# Nanobody variants against a Streptomyces minor tail protein

The target, a minor tail protein from Streptomyces (possibly one domain of it): MTFAPRLWVVGEVVSAAIMNQEIRDQFNSMFDVWTPYTPVWTSSGTNPNLGNGTVVARYMKVGRTCRVVVRQTMGSTTTYGTGAYLWTLPFTASSAATIDYLGSARLTGTDAWFGQCVASTGGTQFSPVFPASATNTRSATQSGTVPETLAAGHVLRMSLEYQTAT

The starting binder, a 121-residue nanobody: QVQLVESGGALVQPGGSLRLSCAASGFTLRINIMRWYRQAPGKEREWVAGIFIGFGLTSYEDSVEGRFTISRDDARNTVYLQMNSLKPEDTAVYYCAADVILSPSSYKEYWGQGTQVTVSS

Modelled complex:
């Protein structure tokens, strides 16, 4: 639900119904359960396919502030494509400032990996970055082999807060 | 209405260089990823390089890494493929492709018509 406060006019009669609708319900909408969405998983190379894996993604938006969480579990029929991975945002990121947006990522595979989510200004997608491997701690965008080779049962968790274009 | 137009294909000698361009039009659409593919005679189309438009993240197929560079010019809405140290094996029709995000849950892939690159003495 989009927060949309009323424009008040001098001399209008204020009823309990108007107060509840335009103030109480507007504030309550900001505290509802987060809204589900289905991000699209793509790559800079050949696209992956989730197959029988699962993705659970939700967002909360108040004005132009959006928080996103995504959990993706790889399945036995998941394919990993080639290249660096991207997931769609629920809303286009603002381009008003030349600011990249940063969040957190965690991959639980054979090992547990700490990472960051990155979204560019004006973009519609975000990417997790991780250490390139167990022996190379330089950051690299996640792929089918970064930070480790993906397999069934691996779980990716991502979160990001960003300013939306609207 | 996104339209992709490749240019710059030519005949070059082995060891030479060539720059391909892919100009995108249809400014009401958001292009998130631009990719180059190639198809040699009698072979399947293969991915060559890609660039995430927002952050500028690039990736390359193993046989071209170090020789080819993908880049972009935001002002001209154009993506380039700089091809150096060209080999006869690089001979192919080169295609530009783009993913356009239509909604958080959907995208559409658009293709150019291709430009011929020939590497021979």
């Amino acid at each position: 639900m989009t927060f949309a406060p009323r424009l008040w006019v001098v001399g209008e009669v204020v009823s309990a119904a108007i107060m509840n609708q335009e103030i109480r319900d507007q504030f309550n909408s900001m505290f509802d359960v987060w809204t589900p969405y289905t991000p699209v998983w793509t790559s800079s190379g050949t696209n992956p396919n989730l197959g029988n894996g699962t993705v659970v993604a939700r967002y909360m938006k108040v004005g132009r502030t959006c928080r996103v969480v995504v959990r993706q579990t790889m399945g036995s029929t998941t394919t990993y494509g080639t290249g660096a991975y991207l997931w769609t945002l629920p809303f286009t990121a603002s381009s008003a400032a030349t600011i990249d947006y940063l969040g957190s990522a965690r991959l639980t595979g054979t090992d547990a990996w700490f990472g960051q989510c990155v979204a560019s200004t004006g973009g519609t997608q975000f990417s997790p970055v991780f250490p390139a491997s167990a022996t190379n701690t330089r950051s690299a965008t996640q792929s089918g082999t970064v930070p480790e080779t993906l397999a069934a049962g691996h779980v990716l968790r991502m979160s990001l807060e960003y300013q939306t274009a609207t | 209405q996104v339209q992709l137009v490749e240019s710059g294909g030519a005949l070059v000698q082995p060891g030479g260089s060539l720059r391909l361009s892919c100009a995108a039009s249809g400014f009401t659409l958001r292009i998130n990823i631009m990719r180059w593919y190639r198809q040699a005679p009698g072979k399947e189309r293969e991915w060559v390089a890609g660039i995430f438009i927002g952050f500028g993240l690039t990736s390359y197929e193993d046989s071209v890494e170090g020789r080819f560079t993908i880049s972009r010019d935001d002002a001209r809405n154009t993506v380039y493929l700089q091809m150096n140290s060209l080999k006869p094996e690089d001979t192919a029709v080169y295609y530009c492709a783009a993913d356009v995000i239509l909604s958080p849950s959907s995208y559409k892939e658009y293709w150019g018509q291709g430009t011929q690159v020939t590497v021979s003495s």

The site combined target strands carrying Thr42, Leu86, Thr88, Val118 and Gln125 with nearby loops, notably Ser44 to Asn47 and Ala119 to Thr124. Rich in serine and threonine, it was met by all three of the nanobody's binding loops (CDR1, CDR2 and CDR3) and part of its framework. Numbering is sequential along each chain and follows no antibody scheme.

All structures and outcomes here are a model's predictions, unverified by experiment. Each candidate was built on and compared with the template, the best design up to that point.

1. The binder was changed by Ile101Arg, in CDR3, and predicted binding was impaired. The isoleucine had rested against target Thr88, Thr124 and Gln125, whose methyl and methylene groups offer some nonpolar surface. The arginine variant could not be placed reliably, so it is only an inference that a long, charged side chain fitted there poorly.

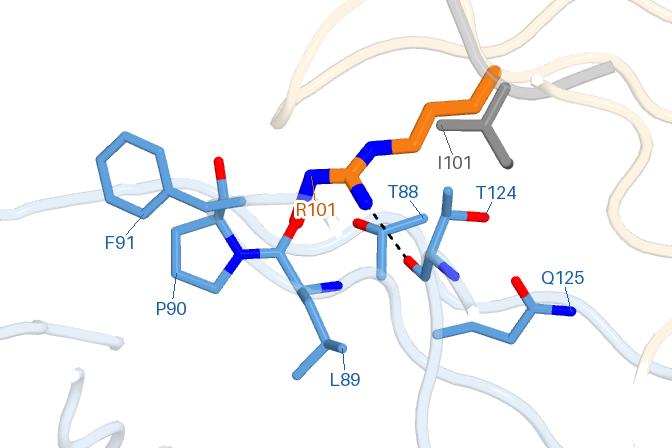
Ile101Arg, with the old side chain in gray, the new one in orange, and target residues including Thr88, Thr124 and Gln125 in blue. Only one of the repeated predictions is pictured each time, with dashes for its possible hydrogen bonds; the discussion ignores those that don't recur across predictions.

2. Ile101Gln amounted to a downgrade in modelled binding. Glutamine is shorter than arginine and neutral, yet it too gave no dependable complex. Charge alone therefore seemed unlikely to explain the cost of removing isoleucine from beside target Thr88.

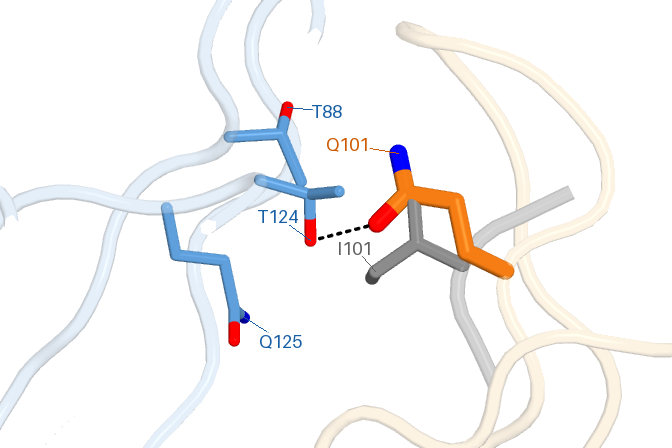
Ile101Gln beside target Thr88, Thr124 and Gln125.

3. The computed effect of Ile101His, judged against the template, was a reduction in binding. Again the binding geometry was uncertain. A flat, polar ring presumably could not reproduce the fit of a branched hydrocarbon against the target's threonines.

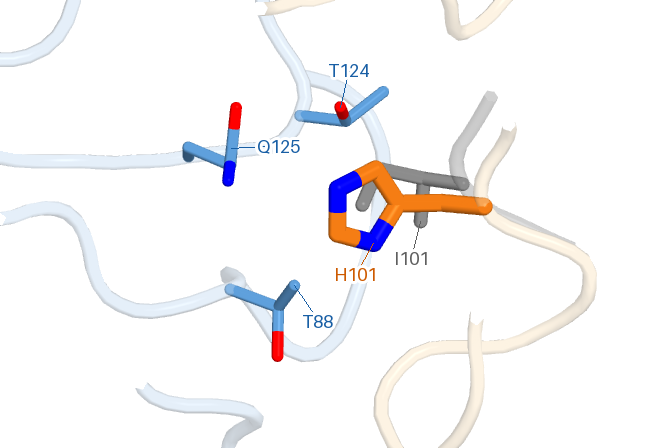
Ile101His with target Thr88, Thr124 and Gln125.

4. Gly50Tyr/Phe52Gln/Pro104Glu was expected to weaken binding. In the template's CDR2, Gly50 had grazed target Ser44 and Phe52 had lain on Leu86. In CDR3, Pro104 had nestled against target Tyr37 and Pro90, its backbone hydrogen-bonded to Thr88 and the Val40 backbone. No trustworthy arrangement emerged, and added bulk at 50 could not be separated from lost nonpolar packing at 52 or 104.

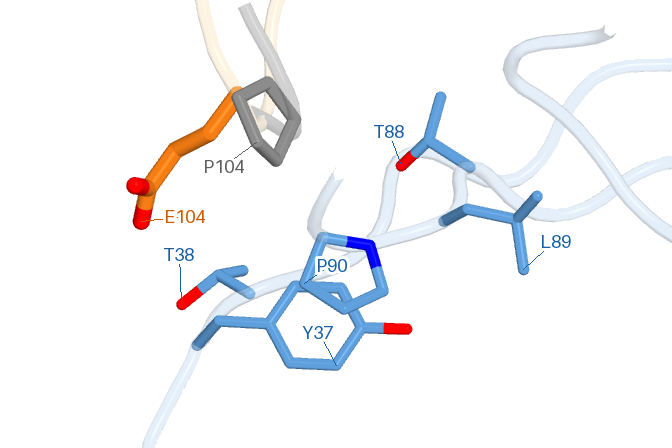
Pro104Glu, laid onto the earlier design's pose, near target Tyr37, Thr88 and Pro90.

5. When Ser59Thr was introduced in CDR2, the predicted complex was about as tight as before. Threonine preserved the hydrogen bond to target Ser44 and added some packing against the same residue. The extra methyl group brought no evident benefit, and the template kept its serine.

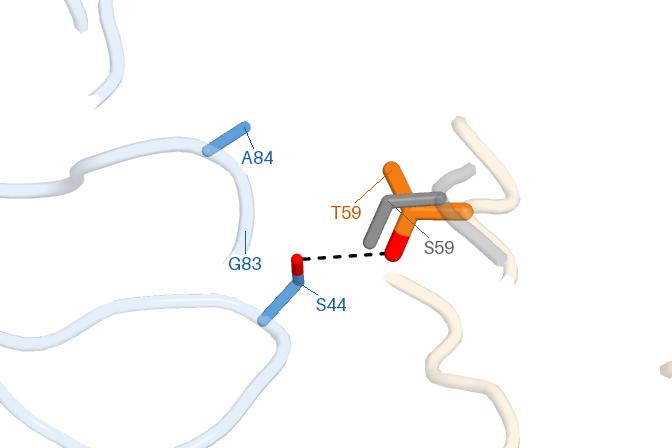
Ser59Thr alongside target Ser44, Gly83 and Ala84.

6. Ile101Thr was a predicted loss for binding. Threonine shares isoleucine's branching at the beta carbon but is shorter and carries a hydroxyl. This candidate found no settled position on the target, suggesting that branching alone was insufficient against target Thr88, Thr124 and Gln125.

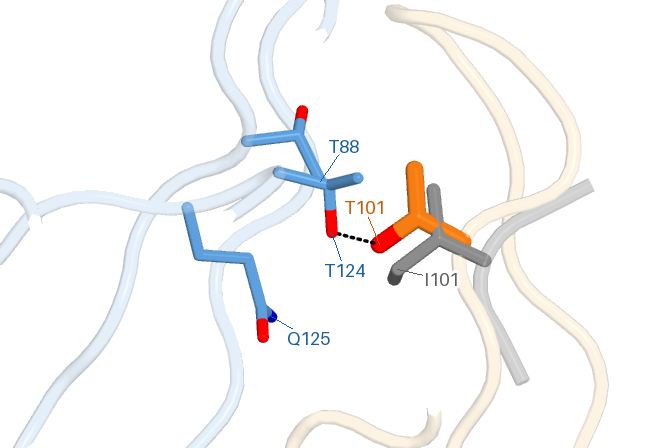
Ile101Thr near target Thr88, Thr124 and Gln125.

7. The binder was changed by Ile33Arg, in CDR1, and what followed was weaker modelled binding. Ile33 had leaned on target Ser43 and Leu86. Arginine may have been too large or too costly to bury beside that leucine, though the complex was too uncertain to show either.

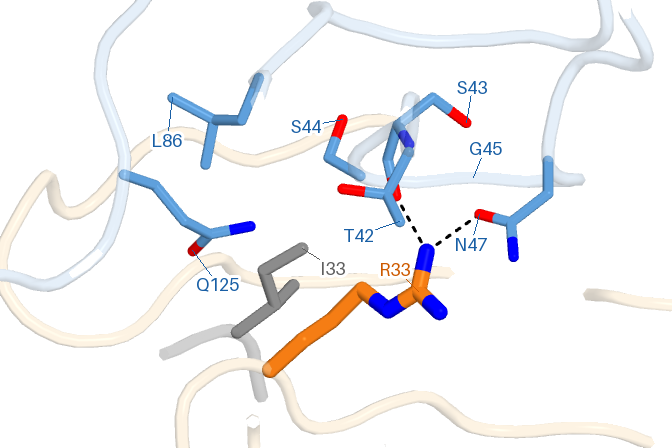
Ile33Arg with target residues including Ser43, Ser44 and Leu86.

8. Phe55Leu, in CDR2, counted as an upgrade to predicted binding. Phenylalanine had packed only against target Val118, whereas leucine kept that contact and reached Ala119 and Ser120 too. The smaller, more flexible side chain apparently followed the surface better where strand turns into loop. This candidate became the template.

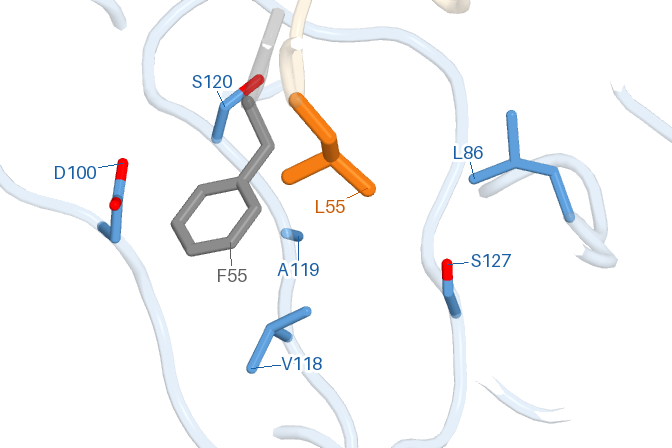
Phe55Leu with target residues including Val118, Ala119 and Ser120.

9. Against the new template, the computed effect of Asp99Leu, in CDR3, was an improvement in binding. A hydrogen bond to target Asn47 was exchanged for packing on Thr42, plausibly sparing the cost of stripping water from a carboxylate. Elsewhere, binder Arg30 gained a hydrogen bond to the backbone of target Gly122, while binder Ser105 lost its bond to the Thr38 backbone. Leu99 was carried forward.

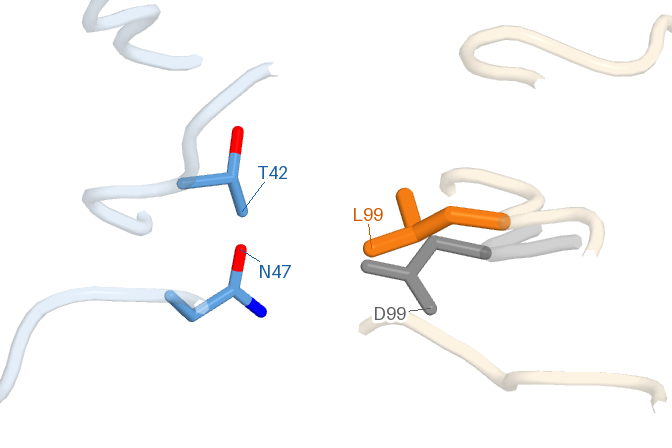
Asp99Leu beside target Thr42 and Asn47.

10. Asn32Ser/Ile33Val/Leu57Thr was expected to improve binding greatly. In the template, Asn32 had by now been hydrogen-bonding to target Thr124; serine bonded to Gln125 instead. Residue 33 shifted its packing from target Leu86 to Ser44, and residue 57 only brushed Thr141 before and after. Binder Arg30 also gained hydrogen bonds to target Ser120 and the Thr121 backbone, and packed against Gly122. Smaller side chains may have let CDR1 settle against that loop, but no mutation was tested alone. All three entered the template.

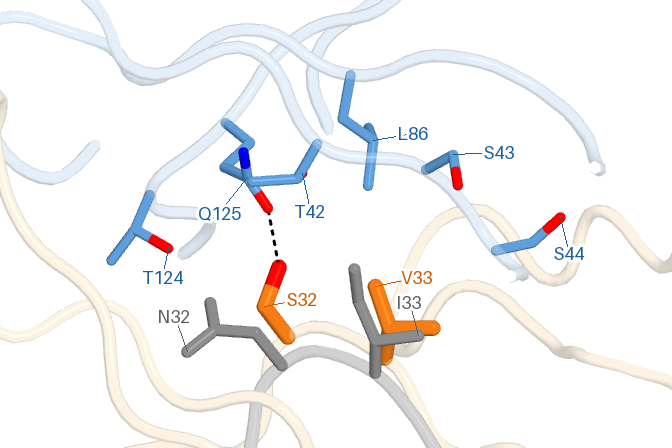
Ile33Val and Asn32Ser with target residues including Ser44, Leu86, Thr124 and Gln125.

11. When Leu99Ser was introduced, the modelled complex was weaker. Serine gave up the packing on target Thr42 and made no lasting contact of its own. A hydrogen bond gained between binder Arg35 and the target's Ser44 backbone did not compensate. Leucine had now outranked both aspartate and serine, which argued for nonpolar bulk here.

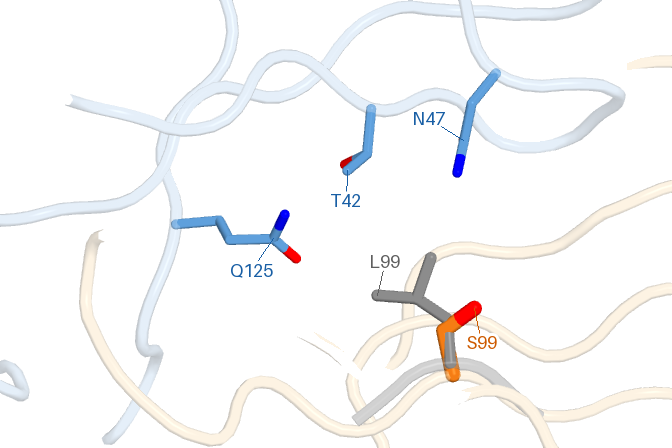
Leu99Ser near target Thr42, Asn47 and Gln125.

12. Tyr107Asp, in CDR3, was a large loss for predicted binding. Aspartate still hydrogen-bonded to target Asn47, but the ring's packing across Val40 and Thr42 was gone. So were the hydrogen bonds from binder Arg30 to target Ser120 and from the binder's framework Tyr37 to target Thr46. Tyrosine's value probably lay largely in the surface it covered.

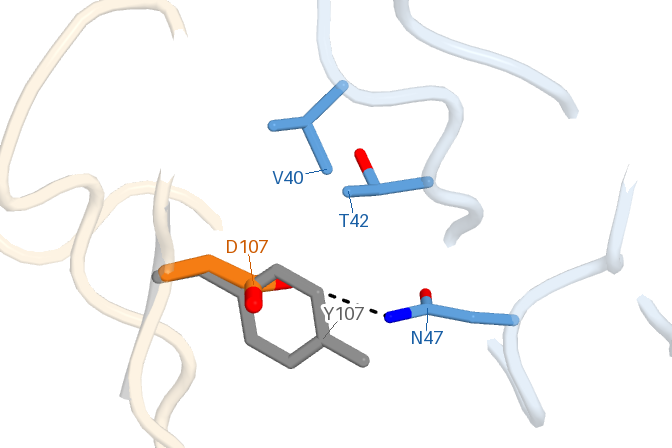
Tyr107Asp with target Val40, Thr42 and Asn47.

13. The binder was changed by Arg30Pro/Ser32His/Phe52Ala, and computed binding suffered. Proline touched target Thr124 but could not replace arginine's hydrogen bonds along Ser120 to Gly122. Ala52 retained only Leu86 from a footprint that had also covered target Ser44, Ala84 and Thr141. His32 engaged target Thr42, Leu86 and Gln125, and the CDR2 backbone gained hydrogen bonds, while binder Arg35, Tyr37 and Trp47 lost contacts. The gains apparently fell short of the losses, though each mutation's share was unresolved.

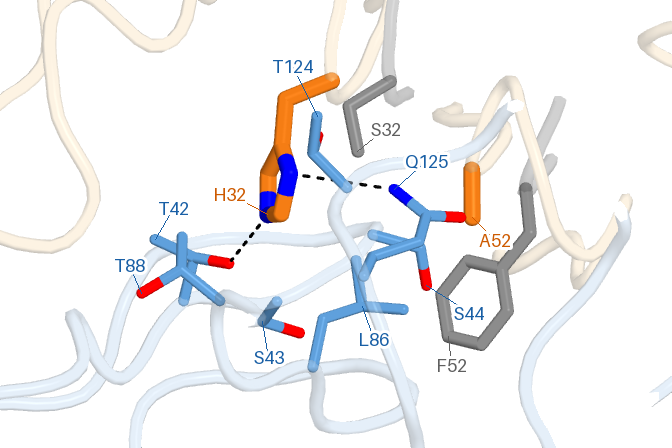
Ser32His and Phe52Ala with target residues including Thr42, Ser44, Leu86 and Gln125.

14. Ser103Asp, in CDR3, was a neutral mutation for predicted binding. Serine had only skimmed target Thr88, and aspartate made no persistent contact. A charge at the margin of an interface can stay hydrated, which may explain the tolerance. The template was unchanged.

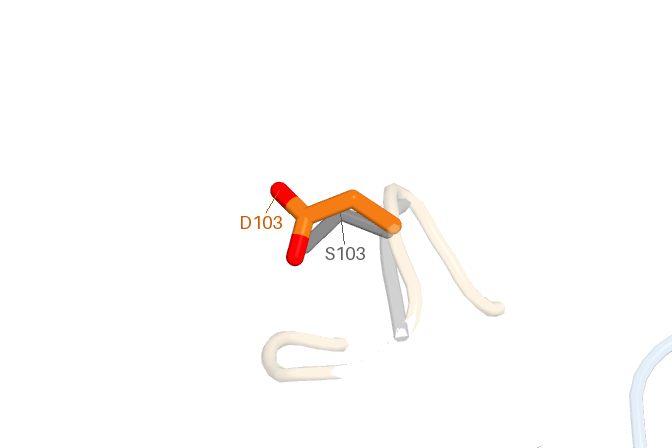
Ser103Asp, with no target residue close enough to be drawn.

15. The modelled effect of Ile53Thr/Leu55Tyr/Ser59Thr, all in CDR2, was a steep reduction in binding. Thr53 made fuller contact with target Ser120, while Tyr55 kept Val118 but lost Ser120. Binder Val33 gained packing on target Leu86, yet Arg30 lost its hold on Ser120 and Gly122. Thr59 still bonded to target Ser44 and had been neutral on an earlier template, so suspicion fell on 53, 55 or both.

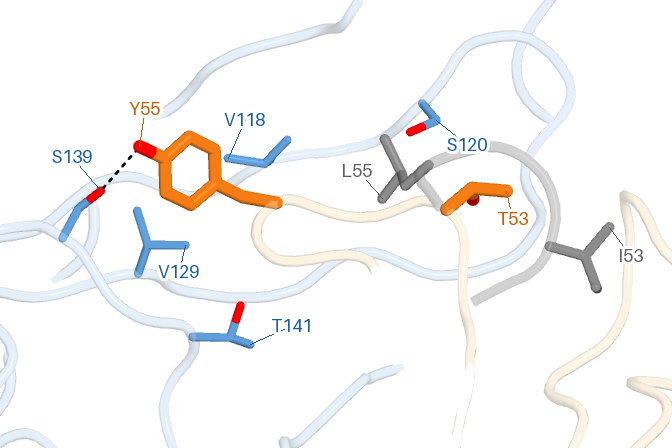
Leu55Tyr and Ile53Thr, with the old binder laid onto the new pose, near target Val118, Ser120 and Thr141.

16. Phe52Ser/Ser59Leu/Tyr107Gln was expected to weaken binding severely. It removed the ring lying on target Ala84 and Leu86, the hydroxyl bonded to Ser44, and the ring covering Val40 and Thr42. The candidate had no reliable docked structure, so the damage could not be apportioned.

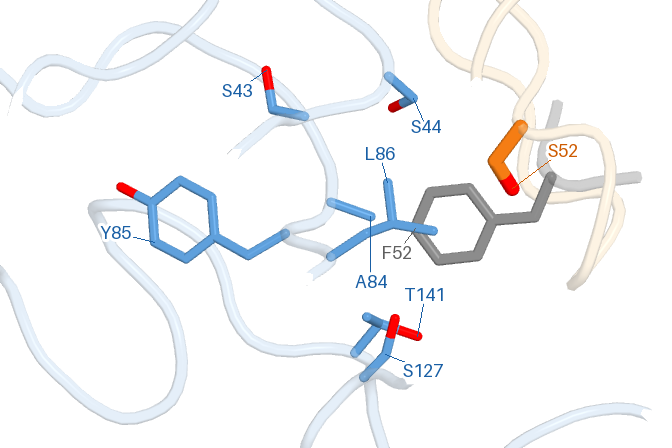
Phe52Ser with target residues including Ser44, Ala84, Leu86 and Thr141.

17. When Phe52Tyr/Ser105Ala/Glu109Arg was introduced, the predicted complex was much weaker. Tyr52 kept target Leu86 and hydrogen-bonded to the Gln125 backbone, but left Ser44, Ala84 and Thr141. In CDR3, residue 105 stayed in glancing contact with target Thr38 and Val40, and residue 109 lost a faint touch on Asn47. Binder Ser59 picked up target Gly83 and Ala84, while binder Arg30 and Tyr37 lost contacts. The added hydroxyl may have repositioned the ring, although the other mutations, one a charge reversal, could have contributed.

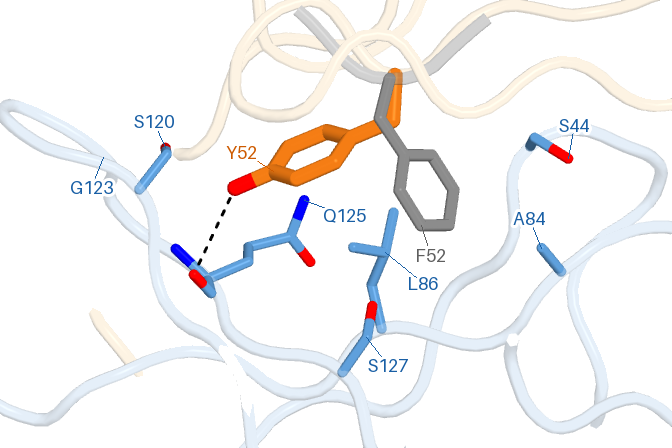
Phe52Tyr with target residues including Ser44, Ala84, Leu86 and Gln125.

18. Ile101Leu was a loss for computed binding. Leucine still lay against target Thr88 and Gln125 but missed Thr124. Binder Arg30 lost its hydrogen bonds to target Ser120 and Thr121, as did binder Tyr37 to Thr46. Since the two side chains are isomers, shape seemed to matter here as well as hydrophobicity.

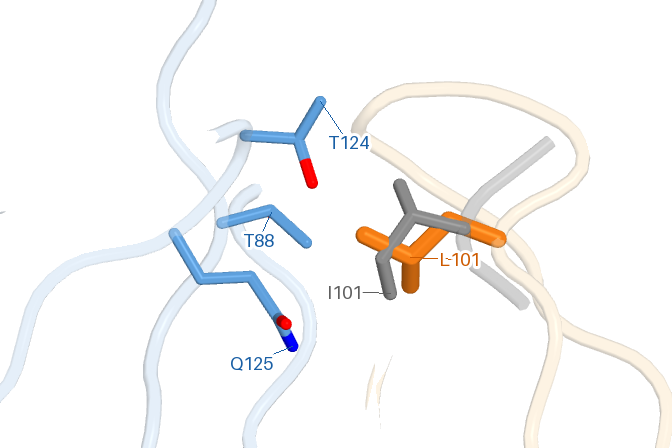
Ile101Leu beside target Thr88, Thr124 and Gln125.

The best design overall was candidate 10, which carried Asn32Ser/Ile33Val/Phe55Leu/Leu57Thr/Asp99Leu. It was predicted to bind far better than the start, with a confidently modelled interface.

Its sequence: QVQLVESGGALVQPGGSLRLSCAASGFTLRISVMRWYRQAPGKEREWVAGIFIGLGTTSYEDSVEGRFTISRDDARNTVYLQMNSLKPEDTAVYYCAALVILSPSSYKEYWGQGTQVTVSS

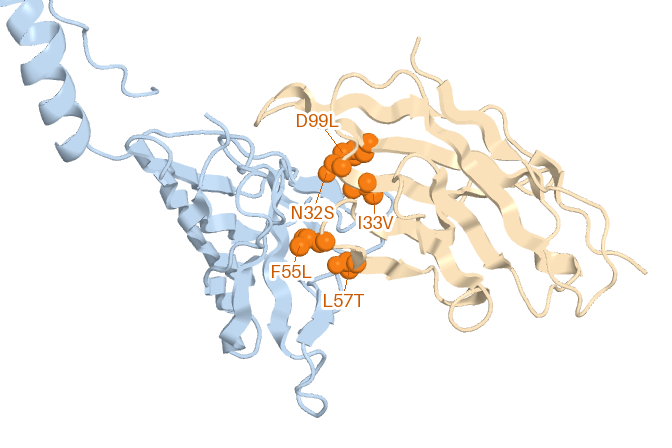
The whole final complex, with the target in pale blue, the binder in pale orange, and side chains that differ from the start as orange spheres.

For this target, the predictions favored well-fitted nonpolar side chains set among hydrogen bonds. In CDR3, that meant leucine at 99 against target Thr42, tyrosine at 107 across Val40 and Thr42, and isoleucine at 101 against Thr88, Thr124 and Gln125. In CDR2, it meant leucine at 55 on target Val118 and Ser120 and, judging only from combined mutations, phenylalanine at 52 over Ala84 and Leu86. Serine and threonine served about equally at 59 as partners for target Ser44.

In CDR1, the predictions favored the small Ser32 and Val33, introduced together with Thr57 in CDR2, and an Arg30 hydrogen-bonded along target Ser120 to Gly122, a grip that loosened in several lower-ranked candidates. Binder Arg35, Tyr37 and Trp47 held the target's Ser43 to Asn47 stretch, and Pro104 sat against target Tyr37 and Pro90, though none of these was tested alone. The models argued against polar or charged residues, or even leucine, at 101, and against arginine at 33, small polar residues at 99, aromatic bulk at 55 and removing the ring at 107.